# Reading an antibody interface on SirA

The site on SirA, the sporulation inhibitor of replication protein from Bacillaceae, posed a problem of mixed chemistry. Its largely helical surface set aromatic and aliphatic side chains among acidic and basic ones, so a binder had to cover greasy patches without stranding the neighbouring charges. Nothing was tested at the bench: all structures and effects on binding here were computed.

Target sequence: MERHYYTYLIEEEFASHYFGRESVMFKLFYDYHWTSPDQKSQLAAKQIEFITKPIPAAHIHKRMKMNLCREDYTQVDYVYRLIVPKGSASFIIKDRHIEILAKGPFDAETVFFEVLRKVSPCFLAMDFNMKRYGWLNPVKERNFV

Starting antibody Fv: VH: QVQLQESGPGLVKPSETLSLTCTVSGFSISHSIWHWVRQAPGKGLEWLGVILYTGKSFYNTPFTSRLTISVDTSKNQFSLKLSSVTAADTAVYYCARLGDLALDHWGQGTLVTVSS VL: EIVLTQSPDFQSVTPKEKVTITCRASQSVVKSLHWYQQKPDQSPKLLIKHASTLQSGIPSRFSGSGSGTDFTLTINSLEAEDAATYYCQQSNKFPYTFGQGTKLEIK

Computed backbone of the complex, before any changes:
Amino acid sequence: MERHYYTYLIEEEFASHYFGRESVMFKLFYDYHWTSPDQKSQLAAKQIEFITKPIPAAHIHKRMKMNLCREDYTQVDYVYRLIVPKGSASFIIKDRHIEILAKGPFDAETVFFEVLRKVSPCFLAMDFNMKRYGWLNPVKERNFV
Amino acid sequence: QVQLQESGPGLVKPSETLSLTCTVSGFSISHSIWHWVRQAPGKGLEWLGVILYTGKSFYNTPFTSRLTISVDTSKNQFSLKLSSVTAADTAVYYCARLGDLALDHWGQGTLVTVSS
Amino acid sequence: EIVLTQSPDFQSVTPKEKVTITCRASQSVVKSLHWYQQKPDQSPKLLIKHASTLQSGIPSRFSGSGSGTDFTLTINSLEAEDAATYYCQQSNKFPYTFGQGTKLEIK
Repeated sequence: MERHYYTYLIEEEFASHYFGRESVMFKLFYDYHWTSPDQKSQLAAKQIEFITKPIPAAHIHKRMKMNLCREDYTQVDYVYRLIVPKGSASFIIKDRHIEILAKGPFDAETVFFEVLRKVSPCFLAMDFNMKRYGWLNPVKERNFV
Repeated sequence: QVQLQESGPGLVKPSETLSLTCTVSGFSISHSIWHWVRQAPGKGLEWLGVILYTGKSFYNTPFTSRLTISVDTSKNQFSLKLSSVTAADTAVYYCARLGDLALDHWGQGTLVTVSS
Repeated sequence: EIVLTQSPDFQSVTPKEKVTITCRASQSVVKSLHWYQQKPDQSPKLLIKHASTLQSGIPSRFSGSGSGTDFTLTINSLEAEDAATYYCQQSNKFPYTFGQGTKLEIK
């Protein structure tokens, strides 16, 4: 089964307010994601920009490179790929979110989630197709839905 | 105990700038999210905008060109400036704190009258 | 923007009766709908957050329900001090918006 995560860095103040109420934040992102590009409201985009931070790409690249000595790992530009016997995952850094595509019964994407957890506790991962979401490392306790 | 208090001139001339300050006591401004709301006499509540302690802000659409919300963390205050005011800007102005996604603390409000 | 429409605009009620105020959103706000009480010459006061969660210090005669687009504030056994204007407000999407208000008077 394929998994496709959109991962955003949430402003710390909003992360604390949305803890336990992630479904409200998910609906905001879900509606934005499924709105066609020519119909997207500038207001909705500005709201997402207000509640999120830019992805700290340089910091993430540095931490990813510290793990790059694996023979099953490749990097081209802003795309990282990990292939193992029972799974694969791709990690794509964008300006305001990260896309993680994963395949197979082995959760190869866990390597990428561990890197993000060490960067910030305020990453929210969302699978819009499966309507699943959760903090990678919440302030107190993490639950994937 | 968290308290918010608005201060500023109660009378502003048309075309001038309305300027208000909200002083927060009993709570650090760096630990929450701060809003301005107004209410014209005899009318309902109108949301003006929001600011984080970092200075990052978002304004309601009709006010985007005239409204500035700012923060001074060293004084534990945030402020509102509304330029080019008219009689339609006569209202009671409230500052408020966002807690658990609701406006859980409000200032007493201050009436600003726009008149020649 | 999300429009919130309250009903009724005004209601005169007898003490100890049950009062129901509704709020309809023009699009779903999930449970990001909050209720405020505003007495004359006072600032608004948070009563109910997230559709149904009673704010600390608010009497238990107040309750809220609903999700999506249809929400209700209920006051069981109305008291004289409950004479006020009541507003719903959504915090799902910017701009945050308020309903037009419901004024309650005591007979």

Residues were numbered sequentially along each chain, not by an antibody convention. In the starting model, heavy Val50, Leu52 and Phe58 and light Phe94 surrounded target Phe50, while CDR-H3 met target His17, Tyr18 and Arg21. Each candidate was compared with the reference, the best design up to that point.

## The flank around target Val24

Introducing light S32N was predicted to lower binding sharply. Light Ser32 had only grazed target Val24, and the candidate could not be placed reliably on SirA. So slight a contact did not explain so large a loss, and serine stayed.

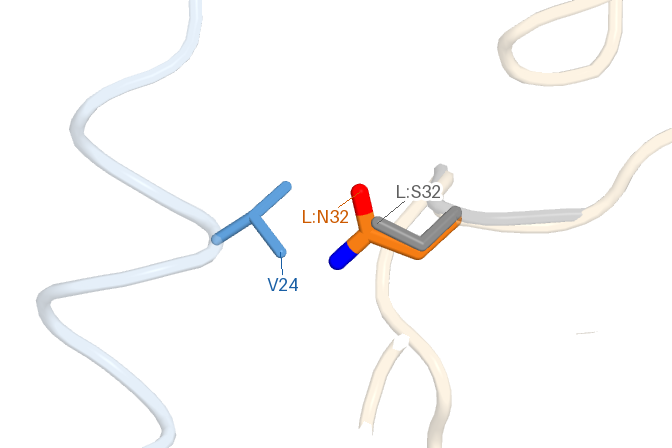
Light S32N is laid onto the reference pose beside target Val24, with the old side chain gray, the new one orange and the target blue. Here and below, any dashes link polar atoms that lie close in one sampled model; the text counts only contacts that most of the models share.

Against the reference, heavy K56L with light N92Y was computed to bind about equally well. Heavy Lys56 had formed a salt bridge with target Glu11 and hydrogen bonds to the backbone of target Glu49, Phe50 and Thr52. The candidate docked differently, with heavy Leu56 against target Phe14, Tyr18, Val24, Met25 and Ile51, and light Tyr92 without a lasting partner. The tie therefore said little about either edit in the original arrangement, and neither was kept.

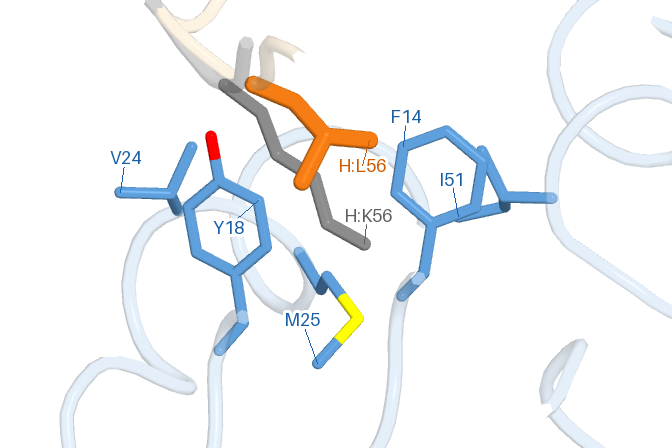
Heavy K56L appears among target Phe14, Tyr18, Val24, Met25 and Ile51, with the old binder laid onto the new pose.

## Target His17, Arg21 and the Phe50 patch

The predicted consequence of heavy L98Q with light H50V was much weaker binding. Heavy Leu98 had rested on target His17, and light His50 had hydrogen-bonded to target Arg21. Glutamine made the first side chain polar and valine could not supply that hydrogen bond, but without a trustworthy pose either edit might have been responsible. Both were dropped.

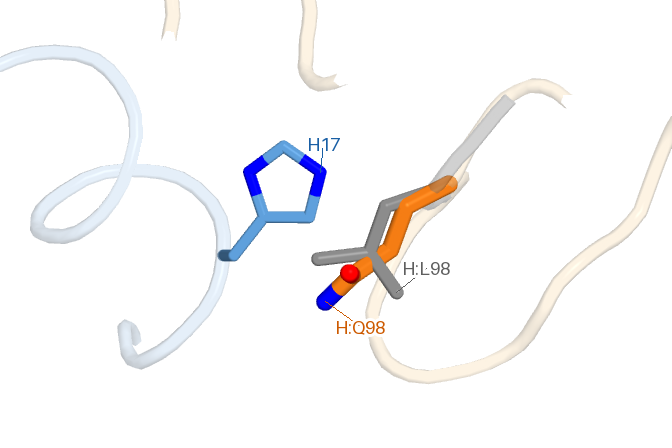
Heavy L98Q is superimposed on the reference pose beside target His17.

Introducing heavy S30K and L98H was predicted to reduce binding greatly. Heavy Ser30 had only brushed target Glu13, whereas heavy Leu98 had lain against target His17. No dependable complex emerged to show which change mattered, and the reference stood.

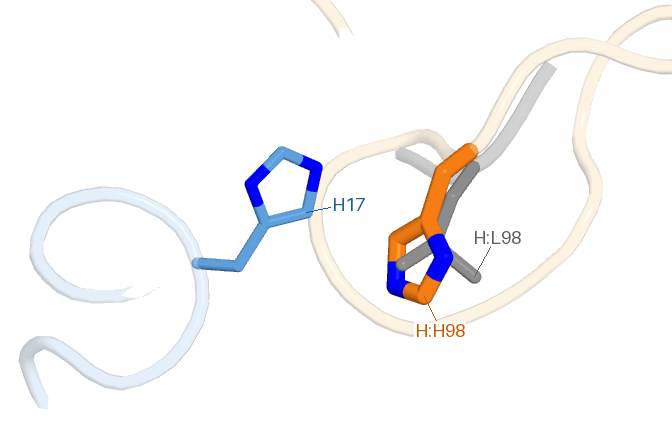
Heavy L98H is shown near target His17, overlaid on the reference pose.

Compared with the reference, heavy F58I with heavy D100E was modelled as a far poorer binder and set aside. The ring of heavy Phe58 had spanned target Leu43, Lys46, Gln47 and Phe50, and heavy Asp100 had paired with target Arg21. Isoleucine lacked that broad face, while glutamate kept the charge but lengthened its reach. Either might have spoiled the fit, though the candidate's placement was too uncertain to tell.

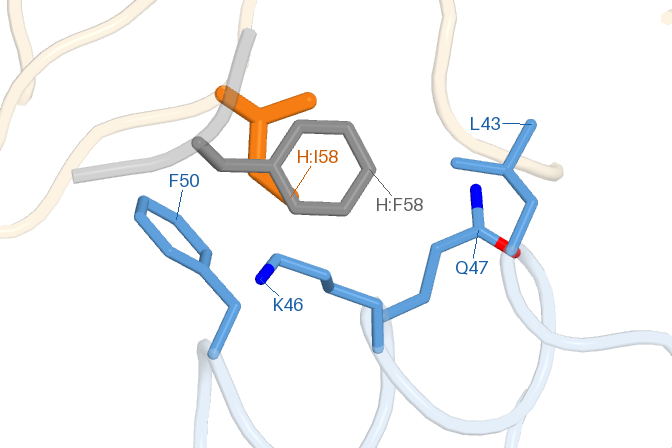
Heavy F58I is drawn with target Leu43, Lys46, Gln47 and Phe50.

The computed consequence of heavy G99S alone was a severe loss of binding. Heavy Gly99 had scarcely met target His17, and the candidate found no convincing pose. Glycine allows tight packing and backbone angles that other residues resist, so it may have served the shape of CDR-H3. It was retained.

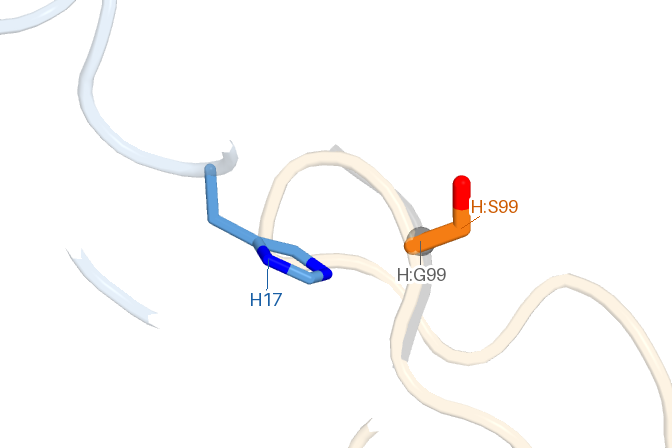
Heavy G99S is placed on the reference pose next to target His17.

## CDR-H2 and the acidic edge

Introducing heavy V50M and Y53N was expected to lower binding steeply. Heavy Val50 had sat against target Phe50, while heavy Tyr53 had no persistent contact. The longer methionine might have crowded the patch, but there was no reliable pose, and its effect could not be separated from that of asparagine. Neither edit went forward.

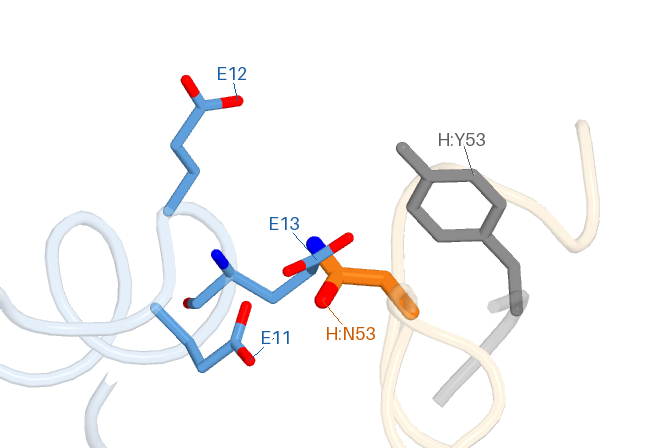
Heavy Y53N is overlaid on the reference pose near target Glu11, Glu12 and Glu13.

Against the reference, heavy Y53K was predicted to bind better. Where tyrosine had found no steady partner, lysine formed a salt bridge with target Glu12 and lay against target Glu13. A flexible side chain with a positive tip apparently suited this run of glutamates. The candidate became the reference.

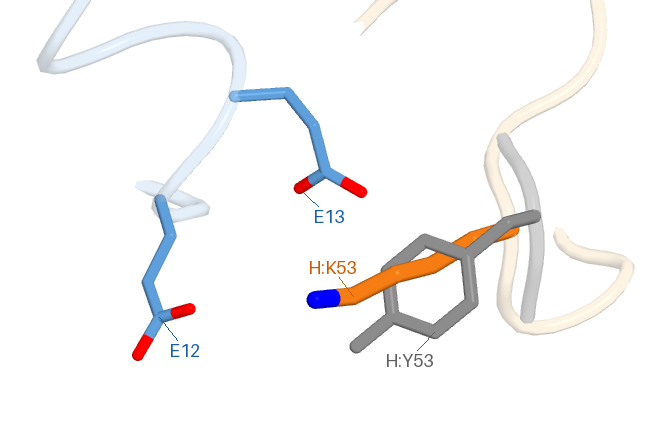
Heavy Y53K is shown with target Glu12 and Glu13.

The modelled consequence of heavy K56F with heavy S57N was greatly weakened binding. Phenylalanine could reproduce neither the lysine's salt bridge to target Glu11 nor its hydrogen bonds to the target backbone, whereas heavy Ser57 had merely skimmed target Phe50. Loss of the lysine was thus a plausible cause, although the paired edits and unresolved pose left this open. Both were discarded.

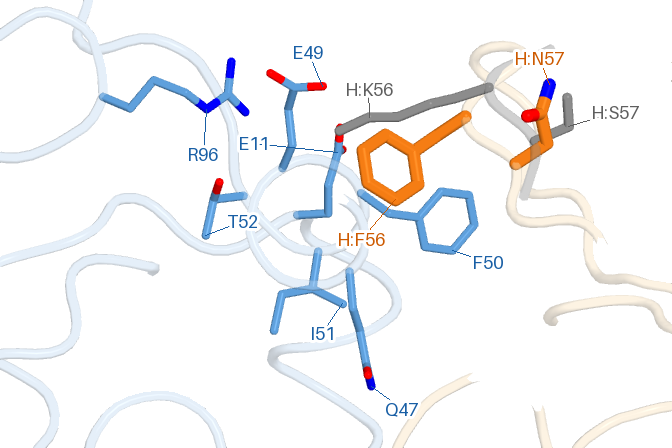
Heavy K56F and S57N are laid onto the reference pose with target Glu11, Gln47, Glu49, Phe50, Ile51, Thr52 and Arg96.

## The light-chain loops and their heavy-chain neighbours

Introducing heavy T54S and light K31D was predicted to raise binding. Heavy position 54 made no lasting contact before or after, and light Asp31 only just reached target Val24. Replacing a positive charge with a negative one might have suited the region of target Arg21 and Lys27, but the contacts did not account for the gain. Both edits entered the reference.

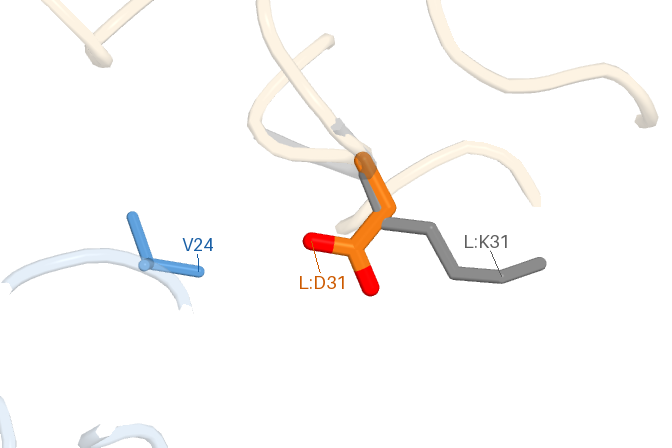
Light K31D is drawn beside target Val24.

Relative to this reference, heavy V50L with light S32Y was computed to bind less well. Heavy Leu50 still met target Phe50, light Tyr32 settled against target Arg21 and Val24, and light Phe94 gained contact with target Phe14. However, light Lys93 lost its packing against target Leu28 and Asp31. The extra bulk may have shifted the light chain at a net cost, and the pair was rejected.

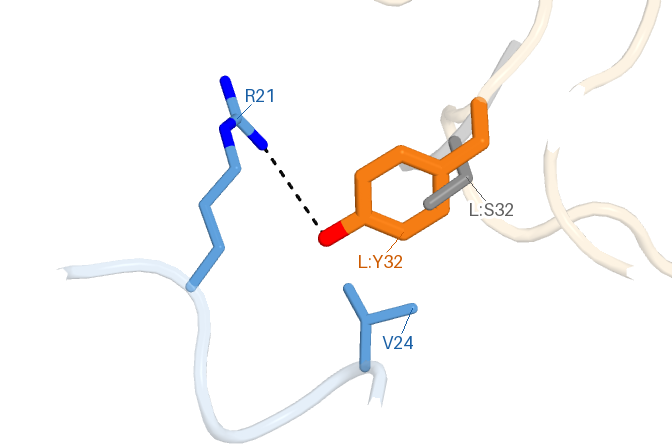
Light S32Y appears with target Arg21 and Val24.

The predicted consequence of heavy L98H with light K93R was roughly preserved binding. Heavy His98 kept the backbone hydrogen bond to target His17 but lost the leucine's packing. Light Arg93 maintained the contact with target Leu28 and the salt bridge to target Asp31, adding a hydrogen bond to the backbone of target Lys27. Histidine at heavy 98 was therefore tolerable in this setting, despite its earlier showing with heavy S30K. The reference did not change.

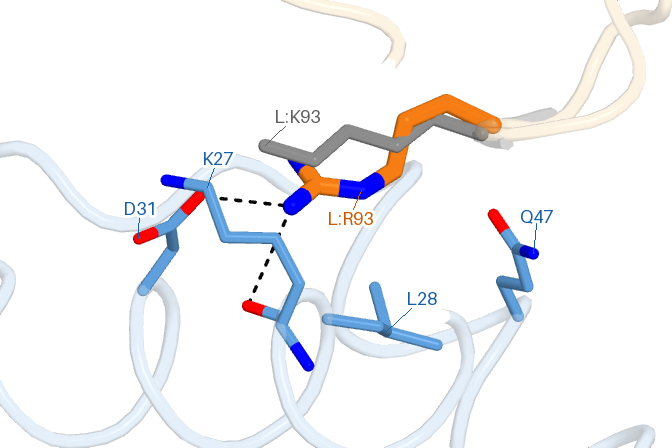
Light K93R is shown among target Lys27, Leu28, Asp31 and Gln47.

Introducing heavy K53L and L98I was expected to cut binding drastically. Leucine removed the charge that had paired with target Glu12, and isoleucine brought a branch close to the backbone that had bonded to target His17. Either could have contributed, and no credible pose distinguished them. Neither was adopted.

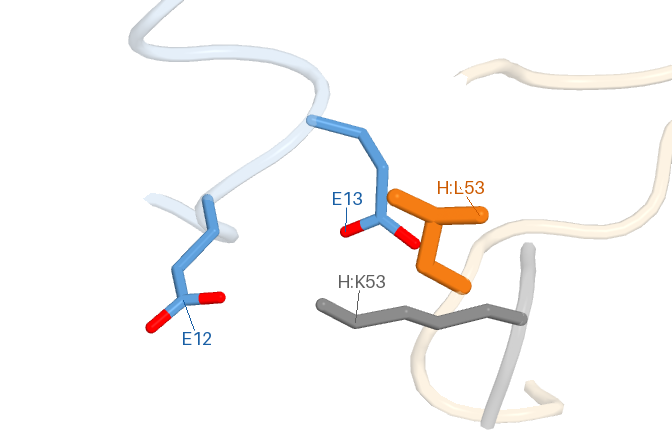
Heavy K53L is superimposed on the reference pose near target Glu12 and Glu13.

Against the reference, light N92F with light F94Y was modelled as a better binder. Light Asn92 had hardly engaged the target, whereas phenylalanine covered target Val24, Lys27 and Leu28 and hydrogen-bonded through its backbone to target Gln47. Light Tyr94 preserved its predecessor's contacts with target Gln47 and Phe50, while heavy Leu101 lost touch with target Arg21. Burial of the nonpolar patch by light Phe92 offered a reasonable explanation, but neither edit was tested alone. Both were carried forward.

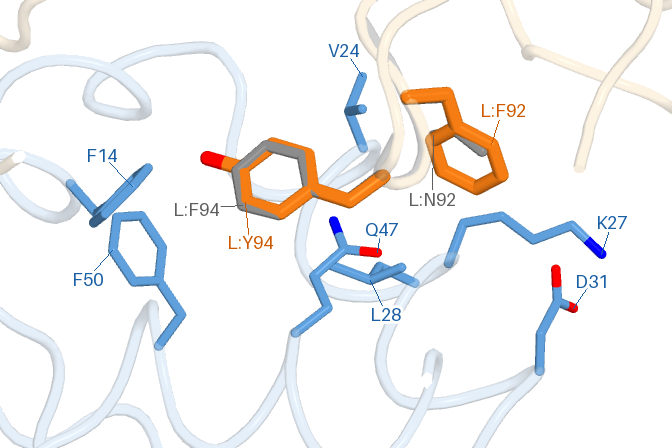
Light N92F and F94Y are drawn with target Phe14, Val24, Lys27, Leu28, Asp31, Gln47 and Phe50.

## The heavy chain's polar network

The computed consequence of heavy K56H with heavy L101N was weakened binding. Histidine, shorter than lysine and usually neutral, made only glancing contact with target Glu11, Glu49 and Phe50. Heavy Asn101 exchanged packing against target His17 and Tyr18 for a hydrogen bond to the latter. Meanwhile, target Arg21 switched its salt bridge from heavy Asp100 to light Asp31. The new interactions seemingly did not repay the losses, and the reference was retained.

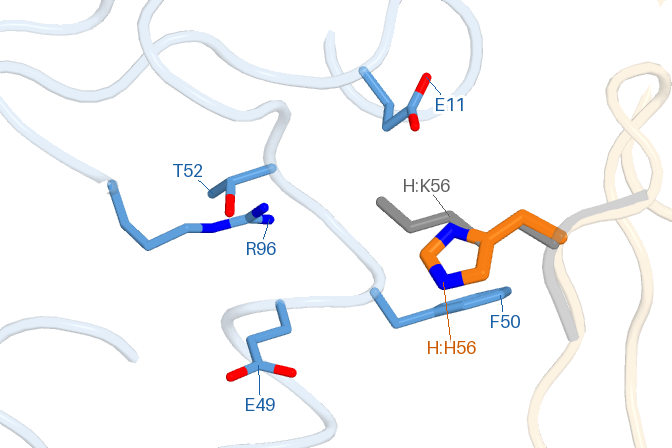
Heavy K56H appears with target Glu11, Glu49, Phe50, Thr52 and Arg96.

Introducing heavy S32T and L52R was predicted to leave binding about the same. Heavy Thr32 hydrogen-bonded to target His17 and touched target Phe144. Heavy Arg52 kept the leucine's packing, adding salt bridges to target Glu11 and Glu13 and a hydrogen bond to the backbone of target Phe50. Yet heavy Lys53 and Lys56 lost their own salt bridges, suggesting that the clustered positive charges competed for one acidic patch. The edits were not kept.

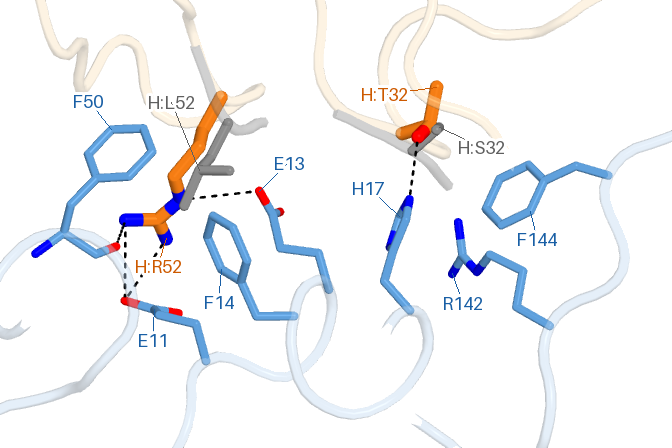
Heavy S32T and L52R are shown with target Glu11, Glu13, Phe14, His17, Phe50, Arg142 and Phe144.

Beside the reference, heavy K53R with heavy L98F was roughly equivalent in predicted binding. Arginine formed salt bridges with target Glu12 and Glu13, phenylalanine preserved the contacts with target His17, and heavy Leu101 regained target Arg21. The larger residues appeared to do much the same jobs as those they replaced, and the reference stayed.

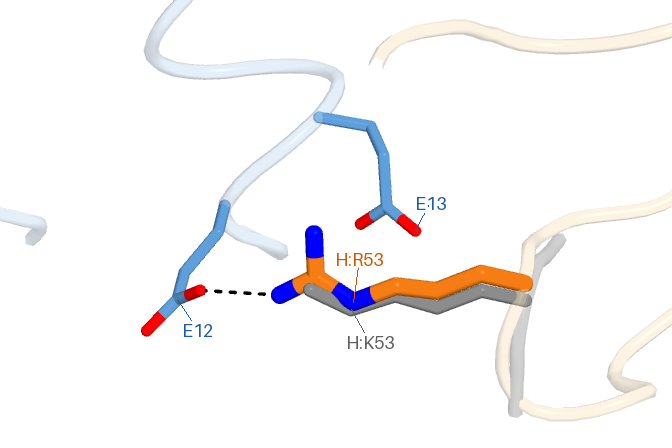
Heavy K53R is drawn beside target Glu12 and Glu13.

## The interface as a whole

The best design carried heavy Y53K and T54S with light K31D, N92F and F94Y. It had a confidently modelled interface and was predicted to bind far better than the starting antibody.

Its sequence: VH: QVQLQESGPGLVKPSETLSLTCTVSGFSISHSIWHWVRQAPGKGLEWLGVILKSGKSFYNTPFTSRLTISVDTSKNQFSLKLSSVTAADTAVYYCARLGDLALDHWGQGTLVTVSS VL: EIVLTQSPDFQSVTPKEKVTITCRASQSVVDSLHWYQQKPDQSPKLLIKHASTLQSGIPSRFSGSGSGTDFTLTINSLEAEDAATYYCQQSFKYPYTFGQGTKLEIK

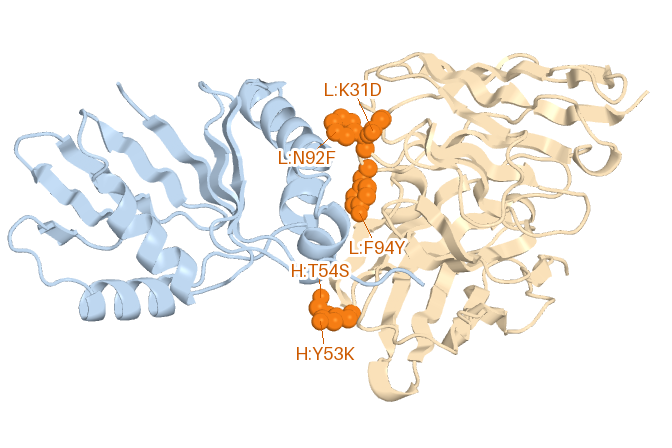
The whole complex is shown with SirA pale blue, the antibody pale orange and the side chains that differ from the start as orange spheres.

The predictions favored a nonpolar centre bordered by matched charges. Heavy Val50, Leu52 and Phe58 and an aromatic residue at light 94 enclosed target Phe50, while light Phe92 covered target Val24 and Leu28. Around them, the favored designs offered a long positive side chain at heavy 53 for target Glu12, heavy Lys56 for target Glu11 and the nearby backbone, and lysine or arginine at light 93 for target Asp31. Heavy Asp100 and light His50 held target Arg21, and leucine or phenylalanine at heavy 98 lay against target His17.

The clearest edits to avoid were light S32N and heavy G99S, each predicted to be very costly alone despite the original residue's slight contact. Paired edits argued more tentatively against removing the charge at heavy 53 or 56, enlarging heavy Val50, or disturbing heavy Phe58 and the partners of target Arg21. Crowding more positive charge against the acidic edge brought no predicted advantage.